# Side-chain edits at a minibinder interface with methylmalonyl-CoA epimerase

The binder covers a mixed surface of methylmalonyl-CoA epimerase, with charged helical segments on one side and, on the other, strands and loops that expose nonpolar side chains and backbone groups. The 79-residue minibinder meets this surface with three helices. All structures and binding outcomes described here are computed predictions, not measurements.

Target sequence: MITGLDHVAIAVSSIEEARTFYEKLGLEITAIEVVEHEGVRVAMIPCGGTRIELLEPLSGDSPVGRFLERRGPGVHHLCMRSDDIHEDDAKLREDGLSLLRGRPGPGAEGATGQVLPPKSAGGVRRELSEPAR

Starting binder sequence: QDLTPEDLQEIYKINAEYKKVVQEILKKYGGDKKLFEKKLMEARKKFLSILMKKFPDQDEFDFAAVLRYLYHEVKAEAQ

Predicted starting complex, target first:
């Protein structure tokens, strides 16, 4: 069952510029990671029971760089939290959704993840995550 | 356009090939962070290109996310 929002990933041109707004709201970056093979720098901002992730491209040729070029800064994807991702995945398949990845499997930090159907109503990319215990 | 069952089978085949390539990169270069990151980035770019050439109506960023999860899958299996 979907239990909430795990994180919102936001594509930005600069983490240092974008962070100023969140810091004025009393939020704070708790981690910055560089994932070289994805060409991205990721800033983690806890926000209540969810997390905001700022995605800064390391180059214009990266996926996030191409996202910025084509769509501008903004929400890159939403990740919904599940308490039983295999059950939720099975329900989506039962309803006839075509999933680009077979079954849910390992994600970051011990989570289990899935990419939701490419034709989402509302036009925003969506993912599922079941956090590690 | 909607993906057919045959399209999905082809995507899953490409995903399995990507996992094999990542497994080889991890085995061969896992002790050298700089070289590992370079080889993995090259593999990601190649496989994103393959997927987008075969399925041009799909969202590139969904495929990029799939490849990210496949990497985590390989890492977890190697532990």
């Amino acid at each position: 069952m979907i239990t909430g929002l795990d994180h919102v990933a936001i594509a930005v041109s600069s983490i240092e510029e974008a962070r100023t707004f969140y810091e004025k709201l009393g939020l704070e970056i708790t981690a910055i990671e560089v994932v070289e093979h994805e060409g991205v720098r990721v800033a983690m901002i806890p926000c209540g029971g969810t997390r905001i992730e700022l995605l800064e491209p390391l180059s214009g040729d990266s996926p996030v760089g191409r996202f910025l070029e084509r769509r501008g800064p903004g929400v890159h994807h939403l990740c919904m939290r599940s308490d039983d991702i295999h059950e939720d995945d099975a329900k989506l398949r039962e309803d006839g959704l075509s999933l680009l990845r077979g079954r849910p499997g390992p994600g970051a930090e011990g989570a289990t993840g899935q990419v939701l159907p490419p034709k989402s109503a509302g036009g925003v990319r969506r993912e599922l995550s079941e956090p590690a215990r | 356009q909607d993906l057919t069952p045959e399209d999905l089978q082809e995507i899953y085949k490409i995903n399995a090939e990507y996992k094999k390539v990542v497994q080889e990169i991890l085995k061969k270069y896992g002790g050298d962070k700089k070289l590992f990151e370079k080889k993995l980035m090259e593999a990601r770019k190649k496989f994103l290109s393959i997927l987008m050439k075969k399925f041009p109506d799909q969202d590139e960023f969904d495929f990029a996310a799939v490849l990210r999860y496949l990497y985590h899958e390989v890492k977890a299996e190697a532990q």

Each mutant is made from, and compared with, the best design so far, called the working design.

## 1. R44Q

For R44Q, in helix 2, predicted affinity shows no real departure from the working design. Binder Arg44 lies against target His37 and Glu38, whereas glutamine hydrogen-bonds to Glu38. The positive charge appears dispensable, but the edit is not kept.

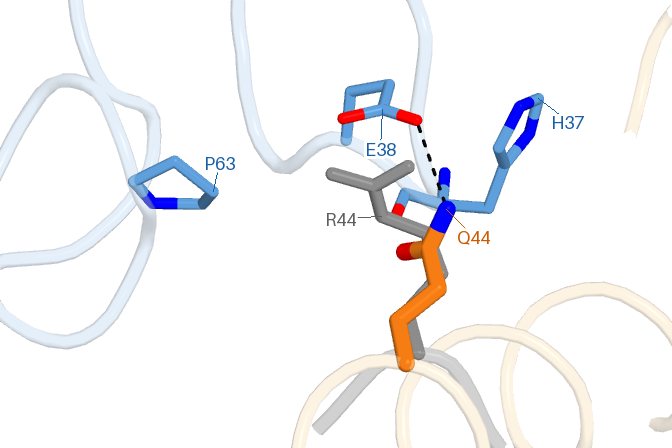
R44Q near target His37, Glu38 and Pro63, with the old side chain gray, the new one orange and target residues blue. These views use one predicted model apiece and draw its polar contacts as dashes; the text counts only contacts that most of the models share.

## 2. E37K+Q58Y+F61D

Carrying E37K+Q58Y+F61D, the binder is predicted to bind like the working design, which stands. In helix 2, Lys37 turns a like-charge pairing with target Glu36 into a salt bridge but gives up hydrogen bonds to target His37. In helix 3, binder Asp61 trades much of phenylalanine's packing for salt bridges to target Arg70 and Arg71. Binder Tyr58, in a loop, makes no lasting contact. The gains and losses may cancel.

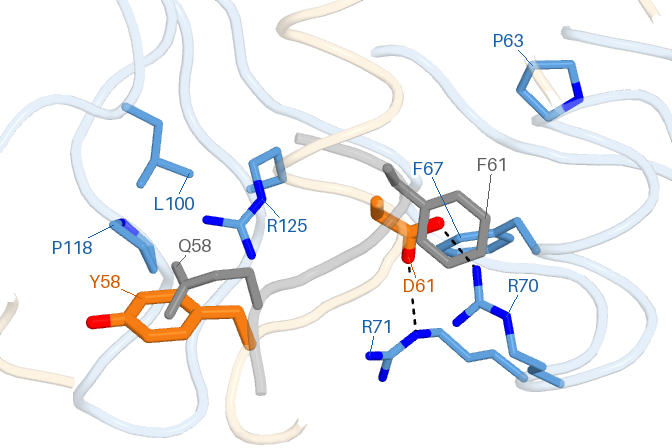
F61D and Q58Y, with target residues including Phe67, Arg70, Arg71 and Leu100.

## 3. L8M+E37Y+R68H

The L8M+E37Y+R68H mutant is expected to bind about equally well and is set aside. Met8, in helix 1, adds contact with target Leu100, while binder Tyr37 rests on target Glu36 and His37 without hydrogen bonds. His68, in helix 3, replaces a salt bridge to target Glu127 with a hydrogen bond to Glu38. Added packing may offset the lost polar contacts.

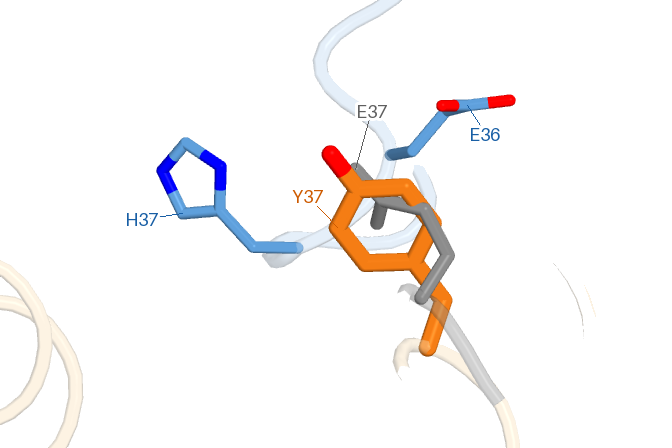
E37Y beside target Glu36 and His37.

## 4. M41D

With M41D, in helix 2, computed affinity is essentially unchanged, and the edit is dropped. Methionine's contact with target His37 disappears, and the new carboxylate sits near the similarly charged target Asp61. Both changes look unfavorable, so the contacts do not explain the tolerance.

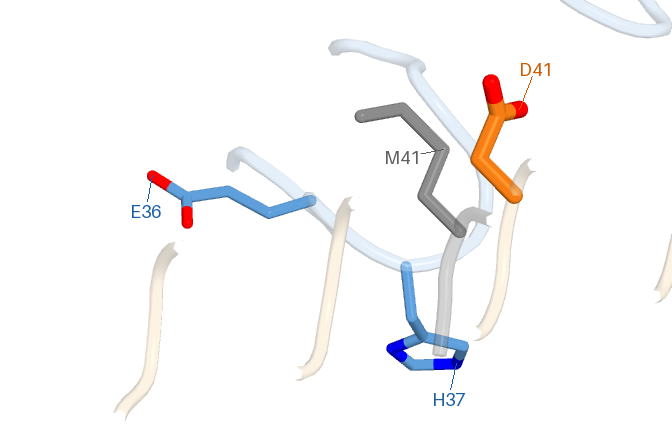
M41D near target Glu36 and His37.

## 5. R44F

Carrying R44F, the binder matches the working design in predicted binding, so Arg44 stays. The ring keeps contact with target Glu38 and exchanges His37 for Pro63. Aromatic faces often pair well with proline, but here the exchange brings no evident gain.

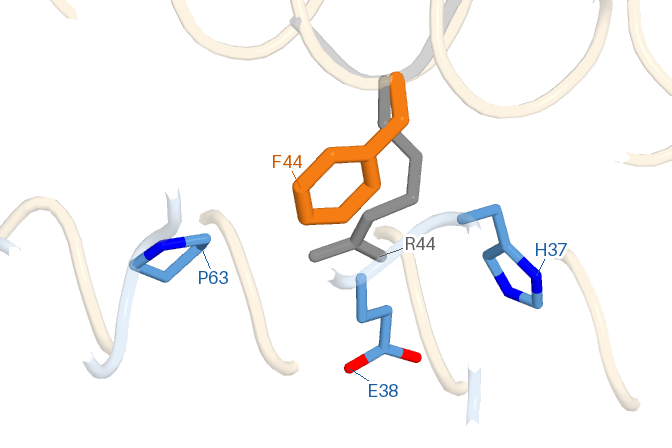
R44F with target His37, Glu38 and Pro63.

## 6. Y12R

The Y12R mutant is modelled as binding about equally well and is not retained. In helix 1, arginine preserves the hydrogen bond to the target Leu99 backbone, but loses tyrosine's packing along Leu100, Arg101 and Gly102 and approaches the positive target Arg93. The surviving backbone bond may be what matters most here.

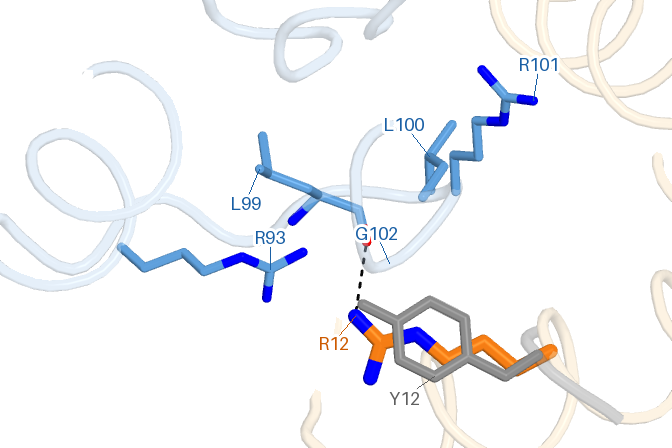
Y12R with target Arg93 and the stretch from Leu99 to Gly102.

## 7. D2P

D2P leaves predicted affinity about where it is, and the working design is unchanged. Neither aspartate nor proline holds a contact with the target from this N-terminal loop, which plausibly explains the indifference.

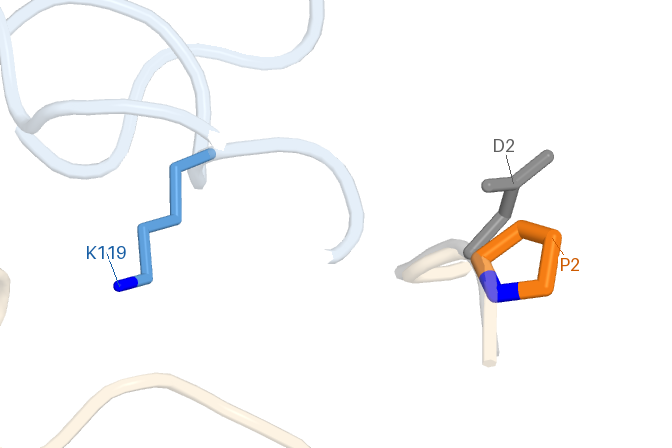
D2P, shown with target Lys119.

## 8. L8I+R44Y+H72F

Carrying L8I+R44Y+H72F, the binder is predicted to bind better, and all three edits enter the working design. Binder Ile8 still touches target Ser98, and binder Tyr44 lies against target Glu38 and Pro63. In helix 3, Phe72 covers target Gly107 and Ala108, as histidine does.

A less polar ring may suit that patch, where small residues leave room for a flat side chain. Phenylalanine at binder position 44 makes the same contacts as tyrosine without a gain, so a ring there seems insufficient alone. No single edit can be credited.

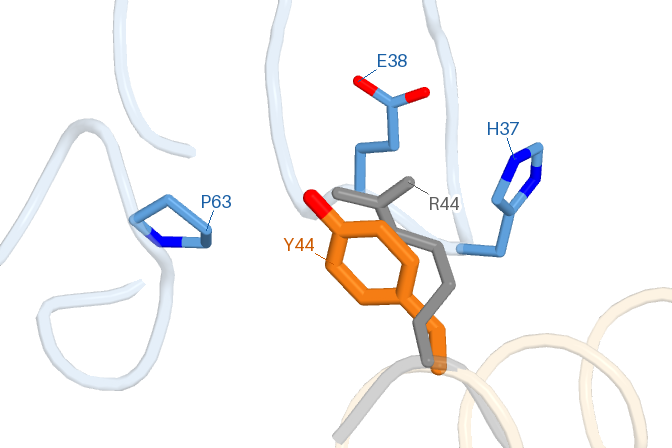
R44Y with target His37, Glu38 and Pro63.

## 9. E37D+L40A+A76G

The E37D+L40A+A76G mutant is expected to bind far worse and is discarded. It cannot be placed reliably on the target, so its contacts are unknown. Each edit shortens an interface side chain: Glu37 and Leu40, in helix 2, engage target His37, and Ala76, in helix 3, touches target Pro106. Lost reach and glycine's tendency to destabilize helices could both contribute.

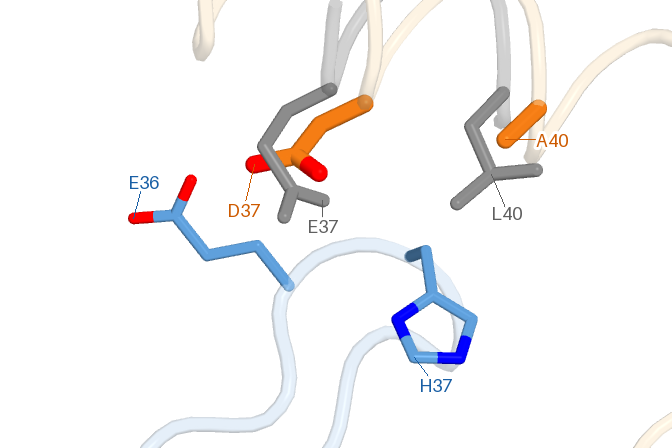
E37D and L40A near target Glu36 and His37.

## 10. F61Y

F61Y brings an improvement in predicted affinity and is carried forward. Near the start of helix 3, tyrosine retains packing against target Pro63, Phe67 and Arg125, leaves Arg71 and reaches His76. A hydrogen bond to the target Phe67 backbone appears, while the binder's backbone bond to target Arg125 goes. The site seems to reward a polar group alongside packing.

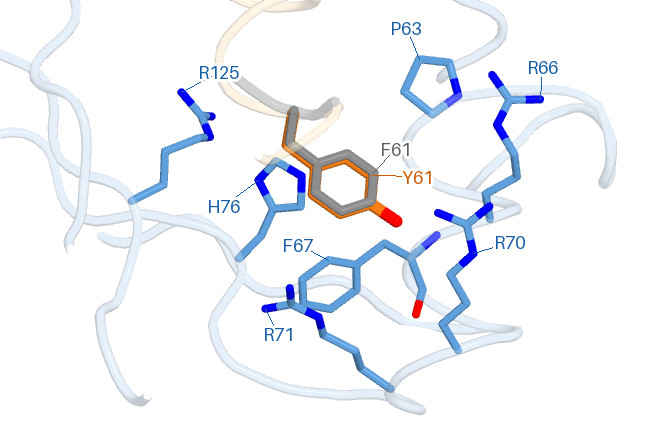
F61Y among target residues including Pro63, Phe67, His76 and Arg125.

## 11. Q1G+E37K+Y61D

With Q1G+E37K+Y61D, the binder is predicted to bind far worse than the working design, which stays. Binder Asp61 forms salt bridges to target Arg70 and Arg71 but abandons tyrosine's packing and hydrogen bond. Binder Lys37 touches target Glu36 and loses the bonds to target His37, while binder Met41 and Tyr44 also lose contact with that histidine. The binder's first residue remains off the interface.

E37K and binder Asp61 are tolerated together in mutant 2. The difference may be that aspartate now displaces the more favorable tyrosine, and lysine forms no salt bridge.

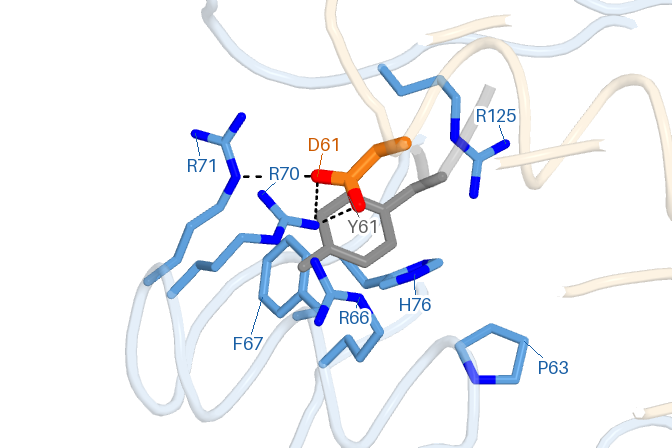
Y61D among target residues including Phe67, Arg70, Arg71 and His76.

## 12. Y61N

The Y61N mutant is modelled as binding better and becomes the working design. Asparagine leaves target Phe67 but stays against Pro63, His76 and Arg125. It hydrogen-bonds to His76, and its backbone again bonds to Arg125. Binder Leu48 also gains contact with target Pro63.

A large ring thus appears unnecessary. Tyrosine and asparagine both reach target His76, unlike phenylalanine and aspartate, which suggests a preference for a neutral polar side chain able to engage it.

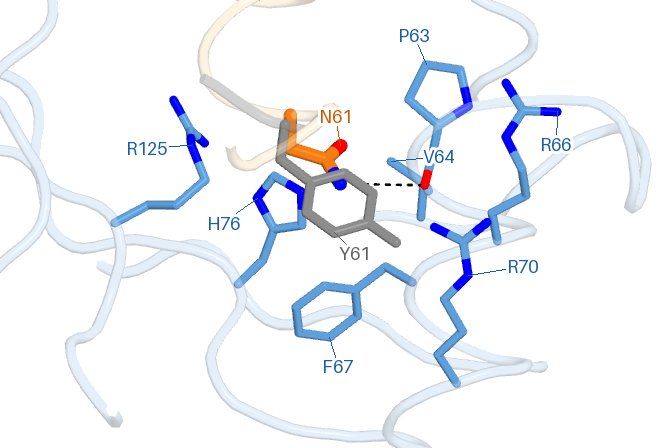
Y61N among target residues including Pro63, Phe67, His76 and Arg125.

## 13. D2E

For D2E, computed affinity stays level with the working design, and the edit is not adopted. Glutamate keeps the charge and adds length, yet this loop position still finds no stable partner on the target.

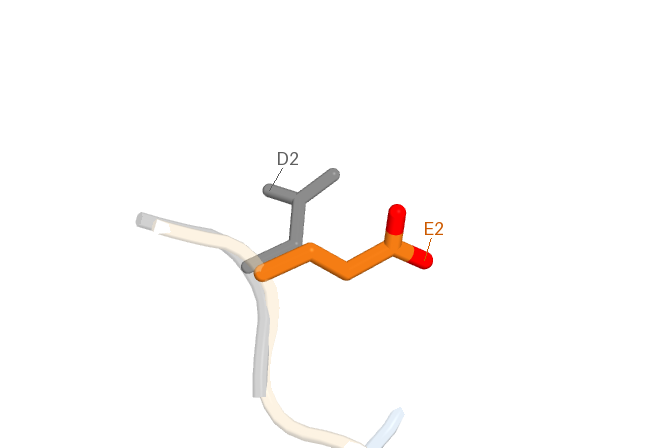
D2E, with no target residue near enough to draw.

## 14. L67F

Carrying L67F, the binder is expected to bind much as before, so Leu67 remains. Although it lies in helix 3, neither side chain consistently touches the target. Shifts elsewhere, including a new contact between binder Glu73 and target Pro106, have no evident net effect.

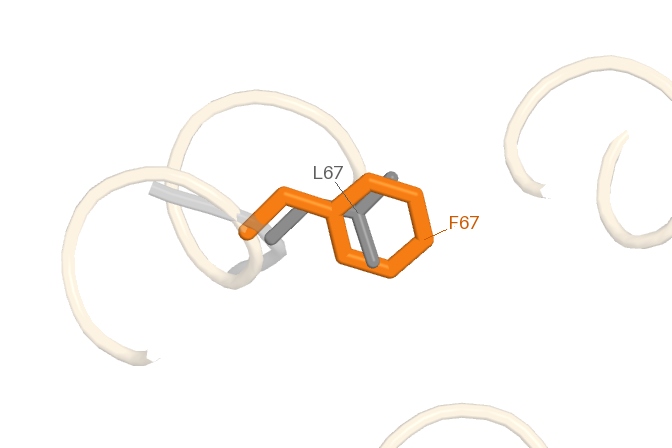
L67F, with no target residue in drawing range.

## 15. N15Q+E37Q+K75L

The N15Q+E37Q+K75L mutant is predicted to bind about equally well and is not kept. Gln15, in helix 1, preserves the hydrogen bond to the target Leu100 backbone. Binder Gln37 removes the like-charge pairing with target Glu36 but also the bond to target His37, possibly an even trade. Position 75, in helix 3, stays out of contact.

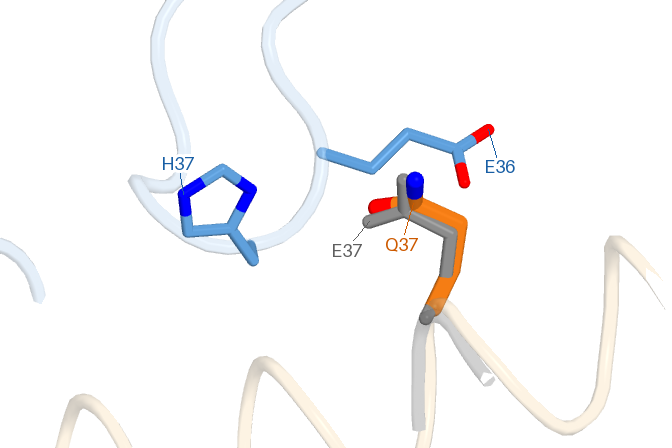
E37Q beside target Glu36 and His37.

## 16. L40N

L40N causes a decline in predicted affinity, and Leu40 is retained. Asparagine still touches target His37, but the hydrogen bond from binder Glu37 to that histidine is lost. Leucine may offer the ring a better nonpolar surface, or support helix 2 better than asparagine does.

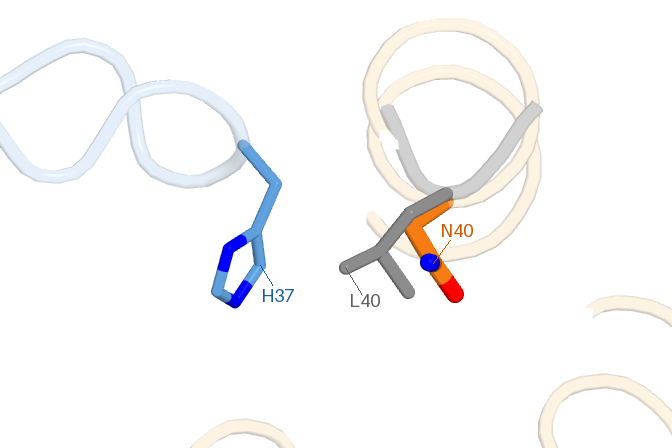
L40N beside target His37.

## 17. Y12F+F72W+E73Q

Carrying Y12F+F72W+E73Q, the binder is predicted to bind far worse, and the edits are rejected. Lacking the hydroxyl, binder Phe12 loses the hydrogen bonds to the backbone of target Leu99 and Arg101 and touches only Gly102. In helix 3, Trp72 keeps target Gly107 and Ala108 but leaves Pro106, while binder Gln73 meets that proline and forfeits the salt bridge to target Arg101. Removing polar anchors from both sides of the same target loop contact is a plausible cause, although the edits' effects cannot be separated.

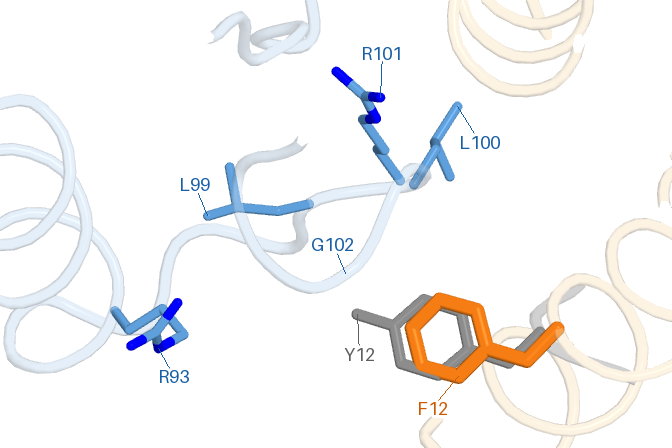
Y12F with target Arg93 and the stretch from Leu99 to Gly102.

## The resulting design and the target's preferences

The best design is mutant 12, which carries L8I+R44Y+F61N+H72F relative to the start. It is predicted to bind far better than the starting binder, and its interface is modelled with confidence.

Final binder sequence: QDLTPEDIQEIYKINAEYKKVVQEILKKYGGDKKLFEKKLMEAYKKFLSILMKKFPDQDENDFAAVLRYLYFEVKAEAQ

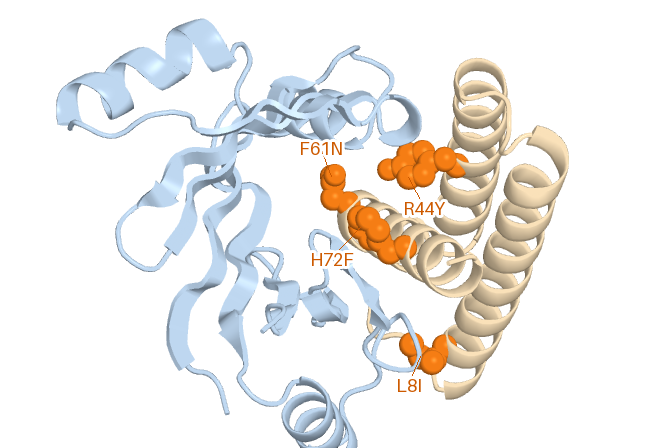
The final complex, with the target pale blue, the binder pale orange and side chains that differ from the start as orange spheres.

In helix 3, the predictions favor a neutral hydrogen-bonding residue at binder position 61, best of all asparagine, set against target Pro63, His76 and Arg125. They also favor binder Phe72 over target Pro106 to Ala108, Tyr44 against target Glu38 and Pro63, and Ile8 on target Ser98, though these three are supported only as a group. Binder Asp62, Val66 and Tyr69 contact the region around target Val115 but remain untested.

In helix 2, nonpolar Leu40 is favored over asparagine beside target His37. Along the target loop from Leu99 to Gly102, the favored designs keep hydrogen-bond donors at binder positions 12 and 15, and an acid at 73 facing target Arg101. Edits at binder positions 2 and 67 offer little.

The predictions argue against shortening binder residues 37, 40 and 76 together, and against removing the Tyr12 hydroxyl and Glu73 charge while enlarging residue 72. Trading packing and hydrogen bonds for charge pairing at binder positions 37 and 61 is at best neutral and at worst a large predicted loss.